Tuning a nanobody against a DUF2119 protein

The starting design is a 113-residue nanobody that sits against its target, a DUF2119 domain-containing protein from Methanosarcinales, using both its CDR loops and its framework. Every structure and binding outcome here is a computational prediction, not a measurement.

Target sequence: MFFKDFGSKVPSRLFVAGVHGNEEAATMPILELLAKDIKIISGRLILVSLSSADPYISTLDKAYYGSINGMKLLELVREYRPTIYLEVHSYEIRNHAKLIDPERKSKIGVPPFTELEEKILIGSVSPFIRTTEFNREDLCFTLELPIPHSEKALQVALDILRVIALSSSRNEIIGKLRIKYPEQISEAERNFYEFFNENTDVSFF

Starting nanobody: QVQLQESGGGLVQPGGSLRLSCAASGTTLATNSLGWYRQAPGKERELVASISLRGSTFYAESVEGRFTISRDNVKNTLYLQMNSLKPEDTAMYYCRDFTNNSWGQGTQVTVSS

Folding the sequences together gives this model.
């Protein structure tokens, strides 16, 4: 299991790759590249890549959290209690249209992903882990890397991860991302608000 | 200082095979995540295959079933076995060490009749 631990105290930040075992080879390199030169001067950053070869189970299926990777993911979240939590996933380009479909919520019960540069997608994490393990004010973020990725797409993903890793709060992260992606961040916030009903305090994720 | 050197490219007919090699110095590939990228004329460099430090593999859909990534820890060398080559596989092929963020200089593969 790839594991890196930088800094100490709060905020506690947890970035996880290899959430599905078949994605380890596509997603772990992103965390390795981040770890190579990131310098954490406040708070804590934990980087993990999960490595089980379990059959694929979607995180939208509650059974995922009974798998080896799913149980390990819950253990990490409960141990480190991050207030900034990020999953790195990969998606096959042929599935792009499904992931950004405006009707995705009505079809499968979760919001569409929001597209940034180079077909990088962002969204929240599964409803199960988001609602059972995190407070409404915590940031829970999924980054989807297209496969095959271009080097340019990988650099976009790394830049986003650096912004999150070097920020101290949800509001700082959202503010920095909104400067570069104002319409996209507004869309993500609306989608997240609809998911958590009008009572949610989280502007997205 | 990490250095990566590709070899094994060349001209081959459609349906043929090549094996690319990436010899490393200044690092031990056995504990690194590694990949092969390719860049066709006028296109961006893109990932073709990768192997994690634990040995799990990824393949782009366009090459799955035809290409095999592997490493030889004794020779400290990464390989790409390319079978059933197609004209669209024509590109400059680069090895990358993700752990050290290092690139090789590339080897040309040309598939034409």
């Amino acid at each position: 299991m790839f594991f890196k631990d930088f800094g100490s105290k709060v905020p506690s930040r947890l970035f996880v790759a290899g959430v599905h075992g078949n994605e380890e080879a596509a997603t772990m390199p992103i965390l390795e590249l981040l770890a190579k030169d990131i310098k954490i001067i406040s708070g804590r950053l934990i980087l993990v890549s999960l490595s089980s070869a379990d059959p694929y189970i979607s995180t939208l299926d509650k059974a995922y959290y009974g798998s080896i990777n799913g149980m390990k993911l819950l253990e990490l979240v409960r141990e480190y209690r991050p207030t900034i939590y990020l999953e790195v996933h990969s998606y096959e380009i042929r599935n792009h249209a499904k992931l950004i479909d405006p009707e995705r919520k009505s079809k499968i019960g979760v919001p569409p992903f929001t597209e940034l540069e180079e077909k990088i997608l962002i969204g929240s994490v599964s409803p199960f882990i988001r609602t059972t393990e995190f407070n409404r004010e915590d940031l829970c973020f999924t980054l989807e890397l297209p496969i095959p990725h271009s080097e340019k797409a990988l650099q976009v993903a790394l830049d986003i991860l650096r912004v999150i890793a070097l920020s101290s709060s949800r509001n700082e992260i959202i503010g920095k991302l909104r400067i570069k992606y104002p319409e996209q961040i507004s869309e993500a916030e609306r989608n997240f608000y609809e998911f958590f009903n009008e009572n949610t305090d989280v502007s997205f994720f | 200082q990490v250095q990566l050197q590709e070899s094994g490219g060349g001209l081959v007919q459609p349906g043929g095979s090549l094996r690319l090699s990436c010899a490393a110095s200044g690092t031990t590939l056995a504990t690194n995540s590694l990949g092969w990228y390719r860049q066709a004329p006028g296109k961006e460099r893109e990932l073709v295959a990768s192997i994690s430090l634990r040995g799990s593999t990824f393949y782009a859909e366009s090459v799955e079933g035809r290409f095999t990534i592997s490493r030889d820890n004794v020779k400290n060398t990464l390989y790409l076995q390319m079978n059933s080559l197609k004209p669209e596989d024509t590109a400059m092929y680069y090895c990358r060490d993700f752990t050290n963020n290092s690139w090789g200089q590339g080897t040309q593969v040309t598939v034409s009749s």

Residues are numbered sequentially along each chain, not by an antibody scheme. The CDRs cover a helical stretch of the target from Glu24 to Leu33, while the framework meets the target's Pro148 to Lys152. Each variant is compared with the parent sequence, the best design so far, and all mutations are in the nanobody.

What happens if Ser52 goes to Ala and Leu53 to Trp? These CDR2 residues rest against the target's Glu24 and Met28, respectively. The variant is predicted to bind worse. It has no reliable placement on the target, and either mutation could be responsible.

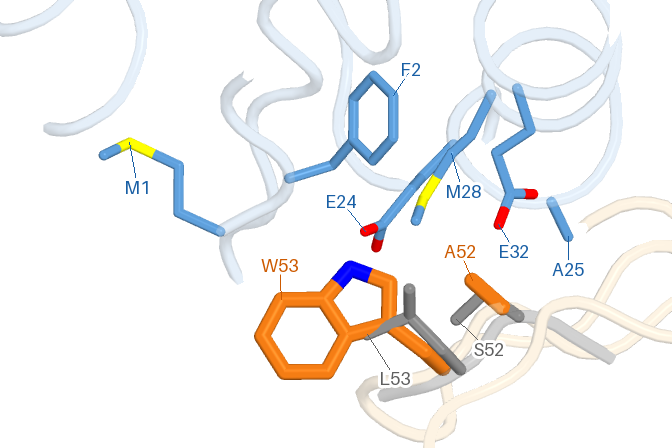
Ser52 to Ala and Leu53 to Trp near Glu24 and Met28, with old side chains gray, new ones orange and target residues blue. The close-ups each come from a single predicted structure, whose polar contacts are dashed; the description keeps to bonds found in a majority of the models.

What about Ser52 to Asp alone, beside the target's Glu24? Predicted affinity decreases. The binding geometry is uncertain, but putting one carboxylate next to another is a plausible cost.

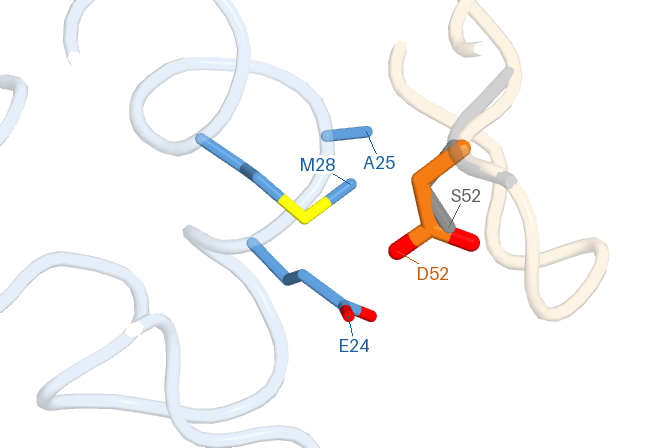
Ser52 to Asp, laid onto the parent pose, with target Glu24, Ala25 and Met28.

How does Phe98 to Met fare in CDR3? The ring lies against the target's Pro29 and Leu33. This variant is a poorer predicted binder, with no dependable pose. A flexible chain may cover that nonpolar patch less well than a flat ring.

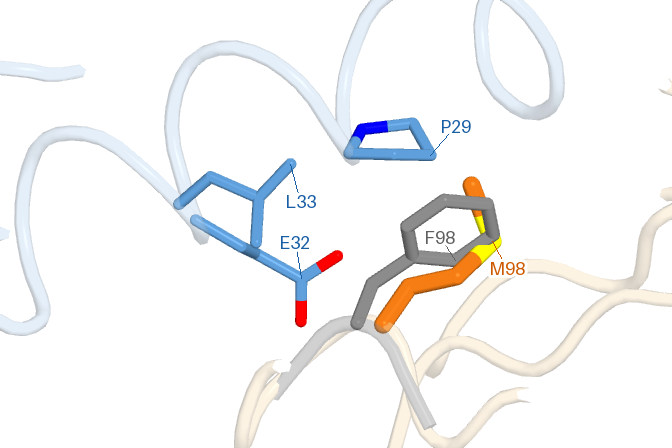
Phe98 to Met, laid onto the parent pose, with target Pro29 and Leu33.

What do Ser56 to Arg and Thr57 to Phe do together? In CDR2, Ser56 hydrogen bonds to the target's Glu24, and Thr57 grazes Ala25. The pair is expected to enhance affinity greatly and becomes the parent sequence. Arg56 forms a salt bridge with Glu24, hydrogen bonds to the backbone of target Ser51 and touches Ala53, while Phe57 still only grazes Ala25. Elsewhere, the nanobody's Phe58 trades Ala25 and Ala26 for Pro148, its Trp103 reaches Glu151, and its Ser50 loses a hydrogen bond to Ala25. The gain cannot be assigned to one mutation.

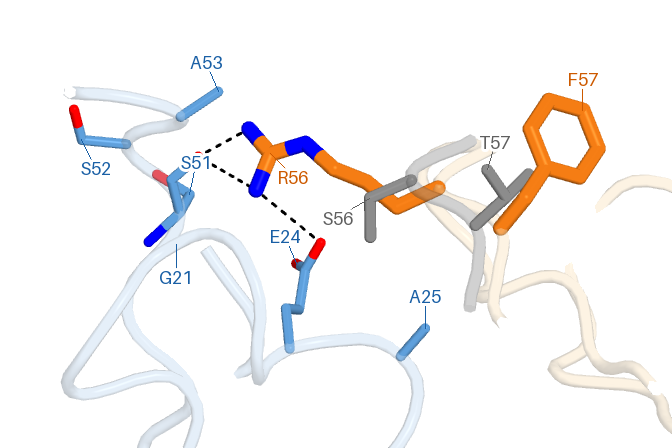
Ser56 to Arg and Thr57 to Phe, with target Glu24, Ala25, Ser51 and Ala53.

How does the interface respond to Ser52 to Phe? The serine now lightly brushes the target's Glu24, Ala25 and Met28. The variant is predicted to bind much worse and finds no convincing pose. There may be too little room for a ring here.

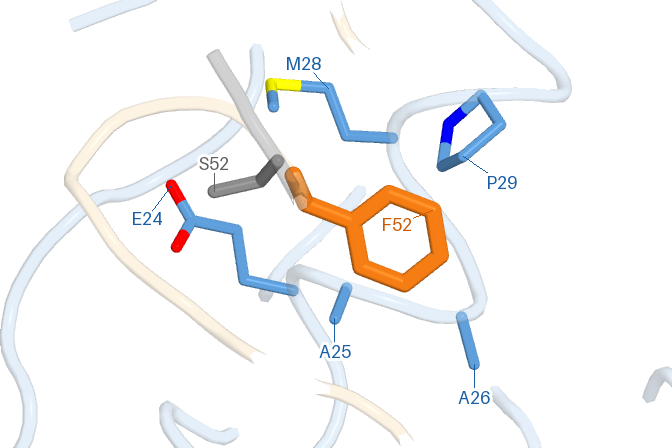
Ser52 to Phe, laid onto the parent pose, with target Glu24, Ala25 and Met28.

What comes of Arg54 to Lys with Phe98 to Trp? Arg54, in CDR2, forms a salt bridge with the target's Glu24 and touches Met1 and Ser51, while Phe98 covers Pro29 and Leu33. Predicted affinity decreases sharply, and the pose is unresolved. Keeping charge and aromatic character is not enough, so shape may matter at one or both sites.

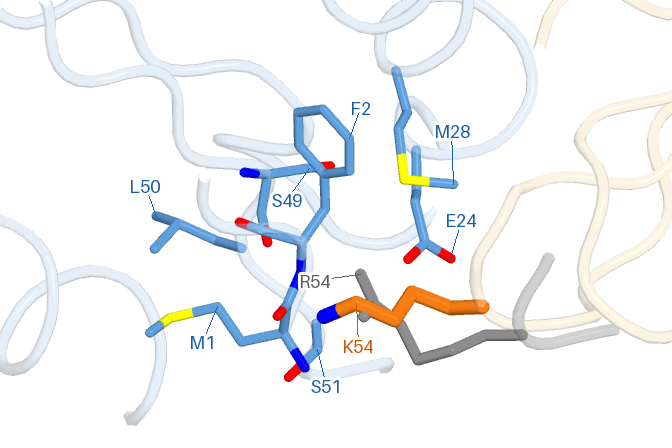
Arg54 to Lys, laid onto the parent pose, with target Met1, Glu24 and Ser51.

And Ser50 to Ile? This CDR2 serine now makes only marginal contact with the target's Ala25. The variant is a far better predicted binder and takes over as the parent sequence. Ile50 nestles against Ala25 and Pro29, probably replacing an underused hydroxyl with a good hydrophobic fit.

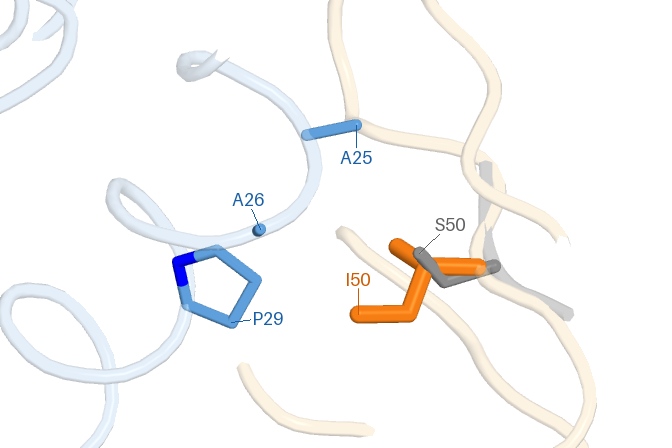
Ser50 to Ile, with target Ala25, Ala26 and Pro29.

What if Ser52 to Gly accompanies Phe98 to Met? The serine skims the target's Glu24, Ala25 and Met28, and the ring sits on Pro29 and Leu33. The combination is expected to reduce affinity severely, and no trustworthy pose emerges. Met98 was already unfavorable alone, so glycine's share is unclear.

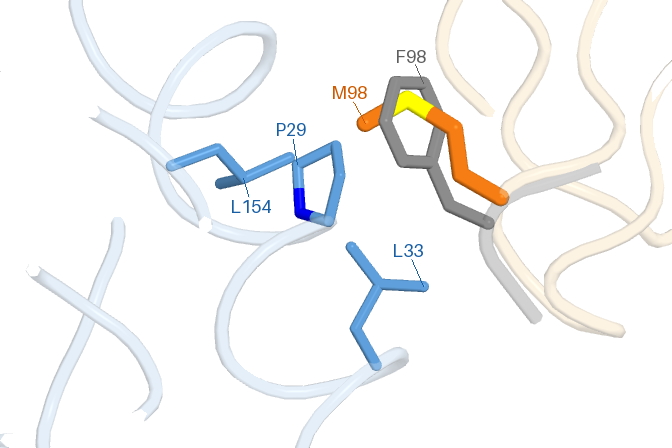
Phe98 to Met, with target Pro29, Leu33 and Leu154.

How do Arg56 to Phe and Phe57 to Leu compare with the parent sequence? Arg56 bonds with the target's Glu24 and Ser51 backbone, while Phe57 hardly meets Ala25. The variant is predicted to bind far worse. Phe56 touches Glu24 but makes neither polar bond, and Leu57 remains peripheral. Depriving Glu24 of a partner may hurt, though losing the ring at 57 could too.

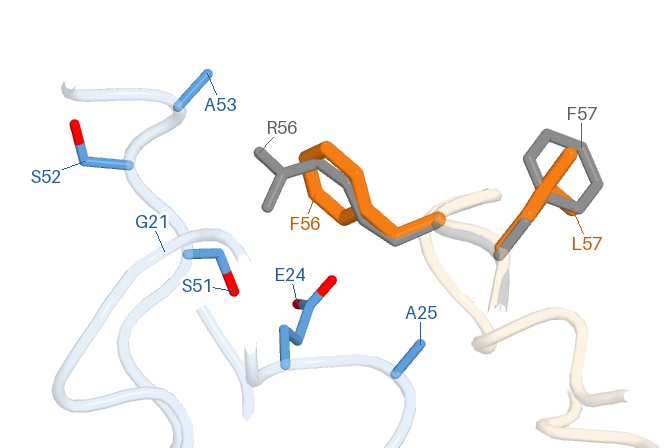
Arg56 to Phe and Phe57 to Leu, with target Glu24, Ala25 and Ser51.

What does Phe98 to Val do at the target's Pro29 and Leu33, where the ring rests? Predicted affinity decreases steeply. The pose is uncertain, but valine is probably too short to span both residues.

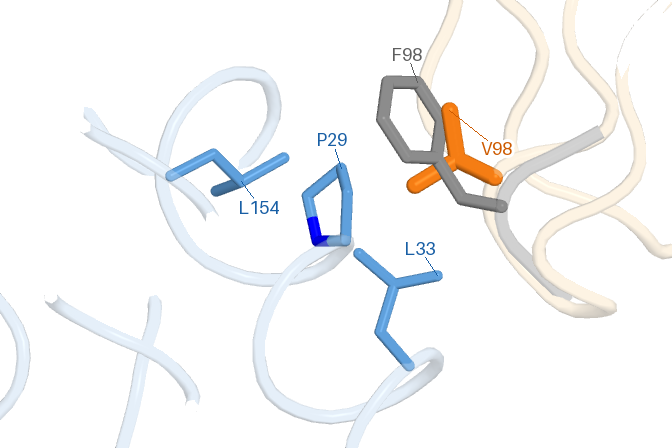
Phe98 to Val, laid onto the parent pose, with target Pro29 and Leu33.

What happens with Arg56 to Ser and Asn100 to Asp? Arg56 holds its salt bridge to the target's Glu24 and its bond to Ser51, while Asn100 in CDR3 just brushes Lys36. This variant is predicted to bind better and is the new parent sequence. Ser56 hydrogen bonds to Glu24 again, and Asp100 stays at the fringe of Lys36. Attraction to that lysine might help, but the contacts do not explain the gain. Arginine is evidently not essential at 56.

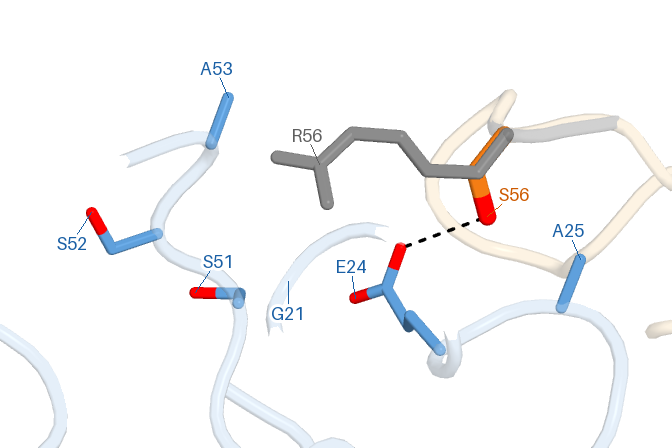
Arg56 to Ser, with target Glu24, Ala25 and Ser51.

What about Ser52 to Glu, where the serine lightly meets the target's Glu24, Ala25 and Met28? The result is a much poorer predicted binder without a settled pose. Added bulk and a negative charge near Glu24 may both be at fault.

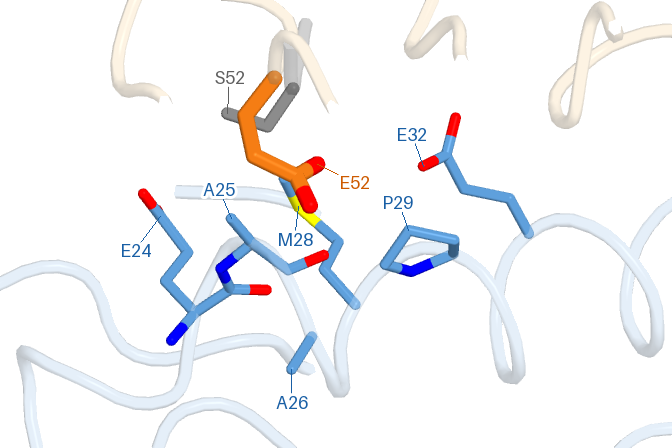
Ser52 to Glu, laid onto the parent pose, with target Glu24, Ala25 and Met28.

How do Ser56 to Asp and Thr99 to Ser play out? Ser56 hydrogen bonds to the target's Glu24, and Thr99 in CDR3 to Glu32. The pair is expected to reduce affinity substantially. Ser99 keeps its bond, but Asp56 sets a like charge beside Glu24, making repulsion the likelier cause. The nanobody's Ser33 also gains a backbone hydrogen bond to Glu32, and its Tyr37 loses contact with Glu151.

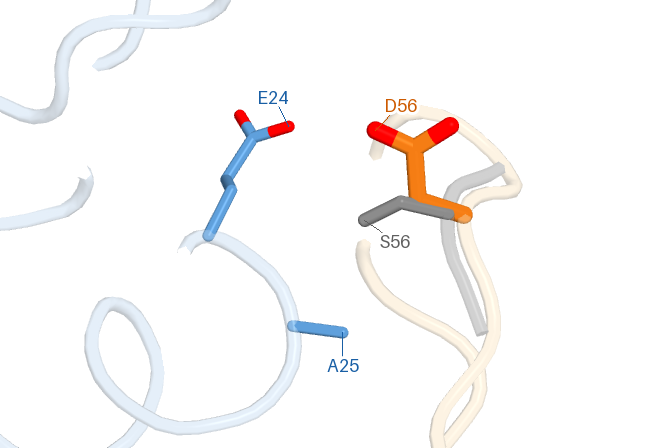
Ser56 to Asp, with target Glu24 and Ala25.

What is the effect of Ser33 to Gly? This CDR1 serine hydrogen bonds to the target's Glu32. Predicted affinity decreases greatly, and the nanobody cannot be placed reliably. Glycine removes the hydroxyl and may also loosen the loop.

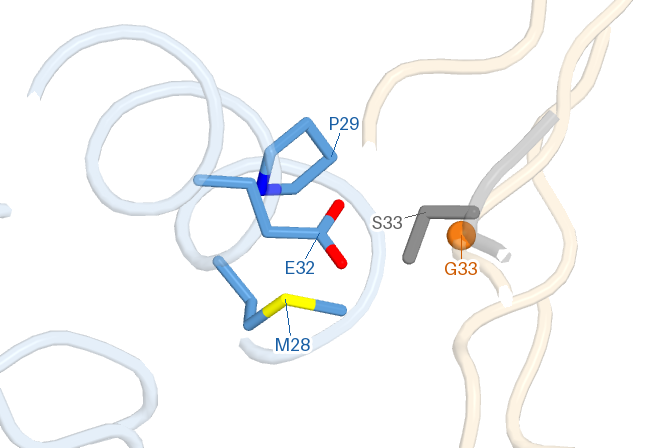
Ser33 to Gly, with target Met28, Pro29 and Glu32.

And Arg54 to Pro? The arginine pairs with the target's Glu24 and leans on Ser51. This variant is predicted to bind much worse, with its position left in doubt. Proline cannot make the salt bridge and may distort CDR2.

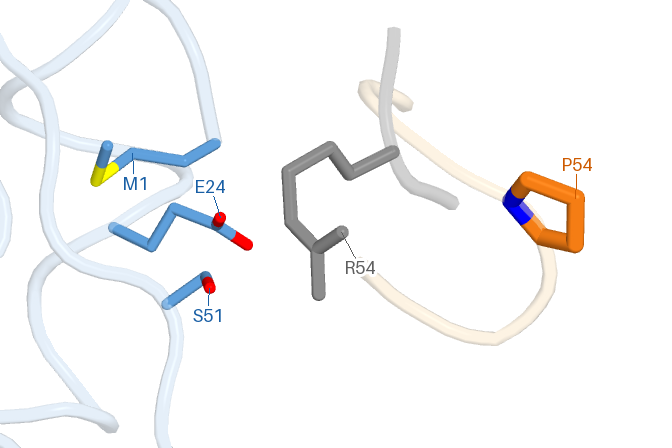
Arg54 to Pro, laid onto the parent pose, with target Met1, Glu24 and Ser51.

What follows from Phe58 to Tyr with Phe98 to Leu? Phe58 in CDR2 lies on the target's Ile147 and Pro148, and Phe98 on Pro29 and Leu33. The variant is a poorer predicted binder. Tyr58 keeps its contacts and adds Ala25, but Leu98 reaches only Pro29. The nanobody's Leu53 and Arg54 gain contacts, while its Tyr37 and Trp103 lose Glu151. Reduced coverage of Leu33 may contribute, though neither mutation is tested alone.

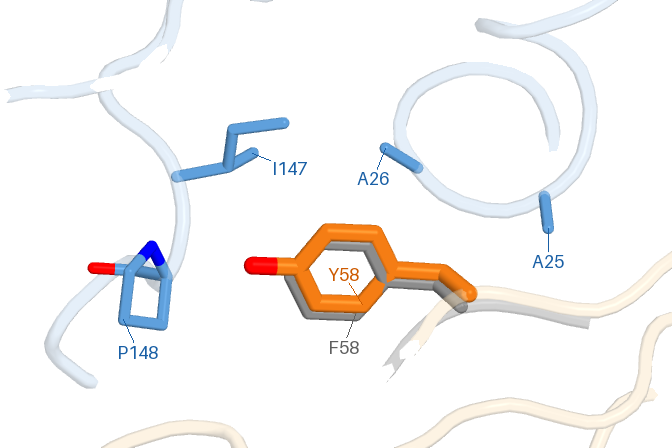
Phe58 to Tyr, with target Ala25, Ile147 and Pro148.

The best design overall carries Ser50 to Ile, Thr57 to Phe and Asn100 to Asp. It is predicted to bind far better than the start, with a confidently modelled interface. Only Ile50 has a benefit shown in isolation.

Final nanobody: QVQLQESGGGLVQPGGSLRLSCAASGTTLATNSLGWYRQAPGKERELVAIISLRGSFFYAESVEGRFTISRDNVKNTLYLQMNSLKPEDTAMYYCRDFTDNSWGQGTQVTVSS

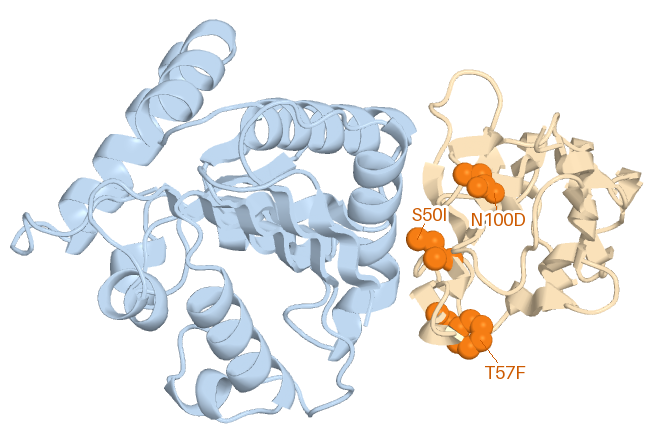
The final complex, with the target pale blue, the nanobody pale orange and side chains that differ from the start as orange spheres.

For this target, the predictions favor hydrophobic cover over Ala25, Pro29 and Leu33, supplied by the nanobody's Ile50 and Phe98. The flanking glutamates want polar partners: Arg54 and a donor such as Ser56 for Glu24, and Ser33 and Thr99 for Glu32. On the other side, the nanobody's Phe58 covers Ile147 and Pro148, its Tyr37, Arg45 and Leu47 hydrogen bond to His149 and Glu151, and its Arg96 and Glu61 form salt bridges with Glu151 and Arg94. Of those, only Phe58 was varied.

The predictions also favor keeping Ser52 and Phe98, since every variant replacing either fares worse. They argue against acidic side chains near the target's Glu24, bulk at nanobody position 52, and removing the polar groups at positions 33 and 54.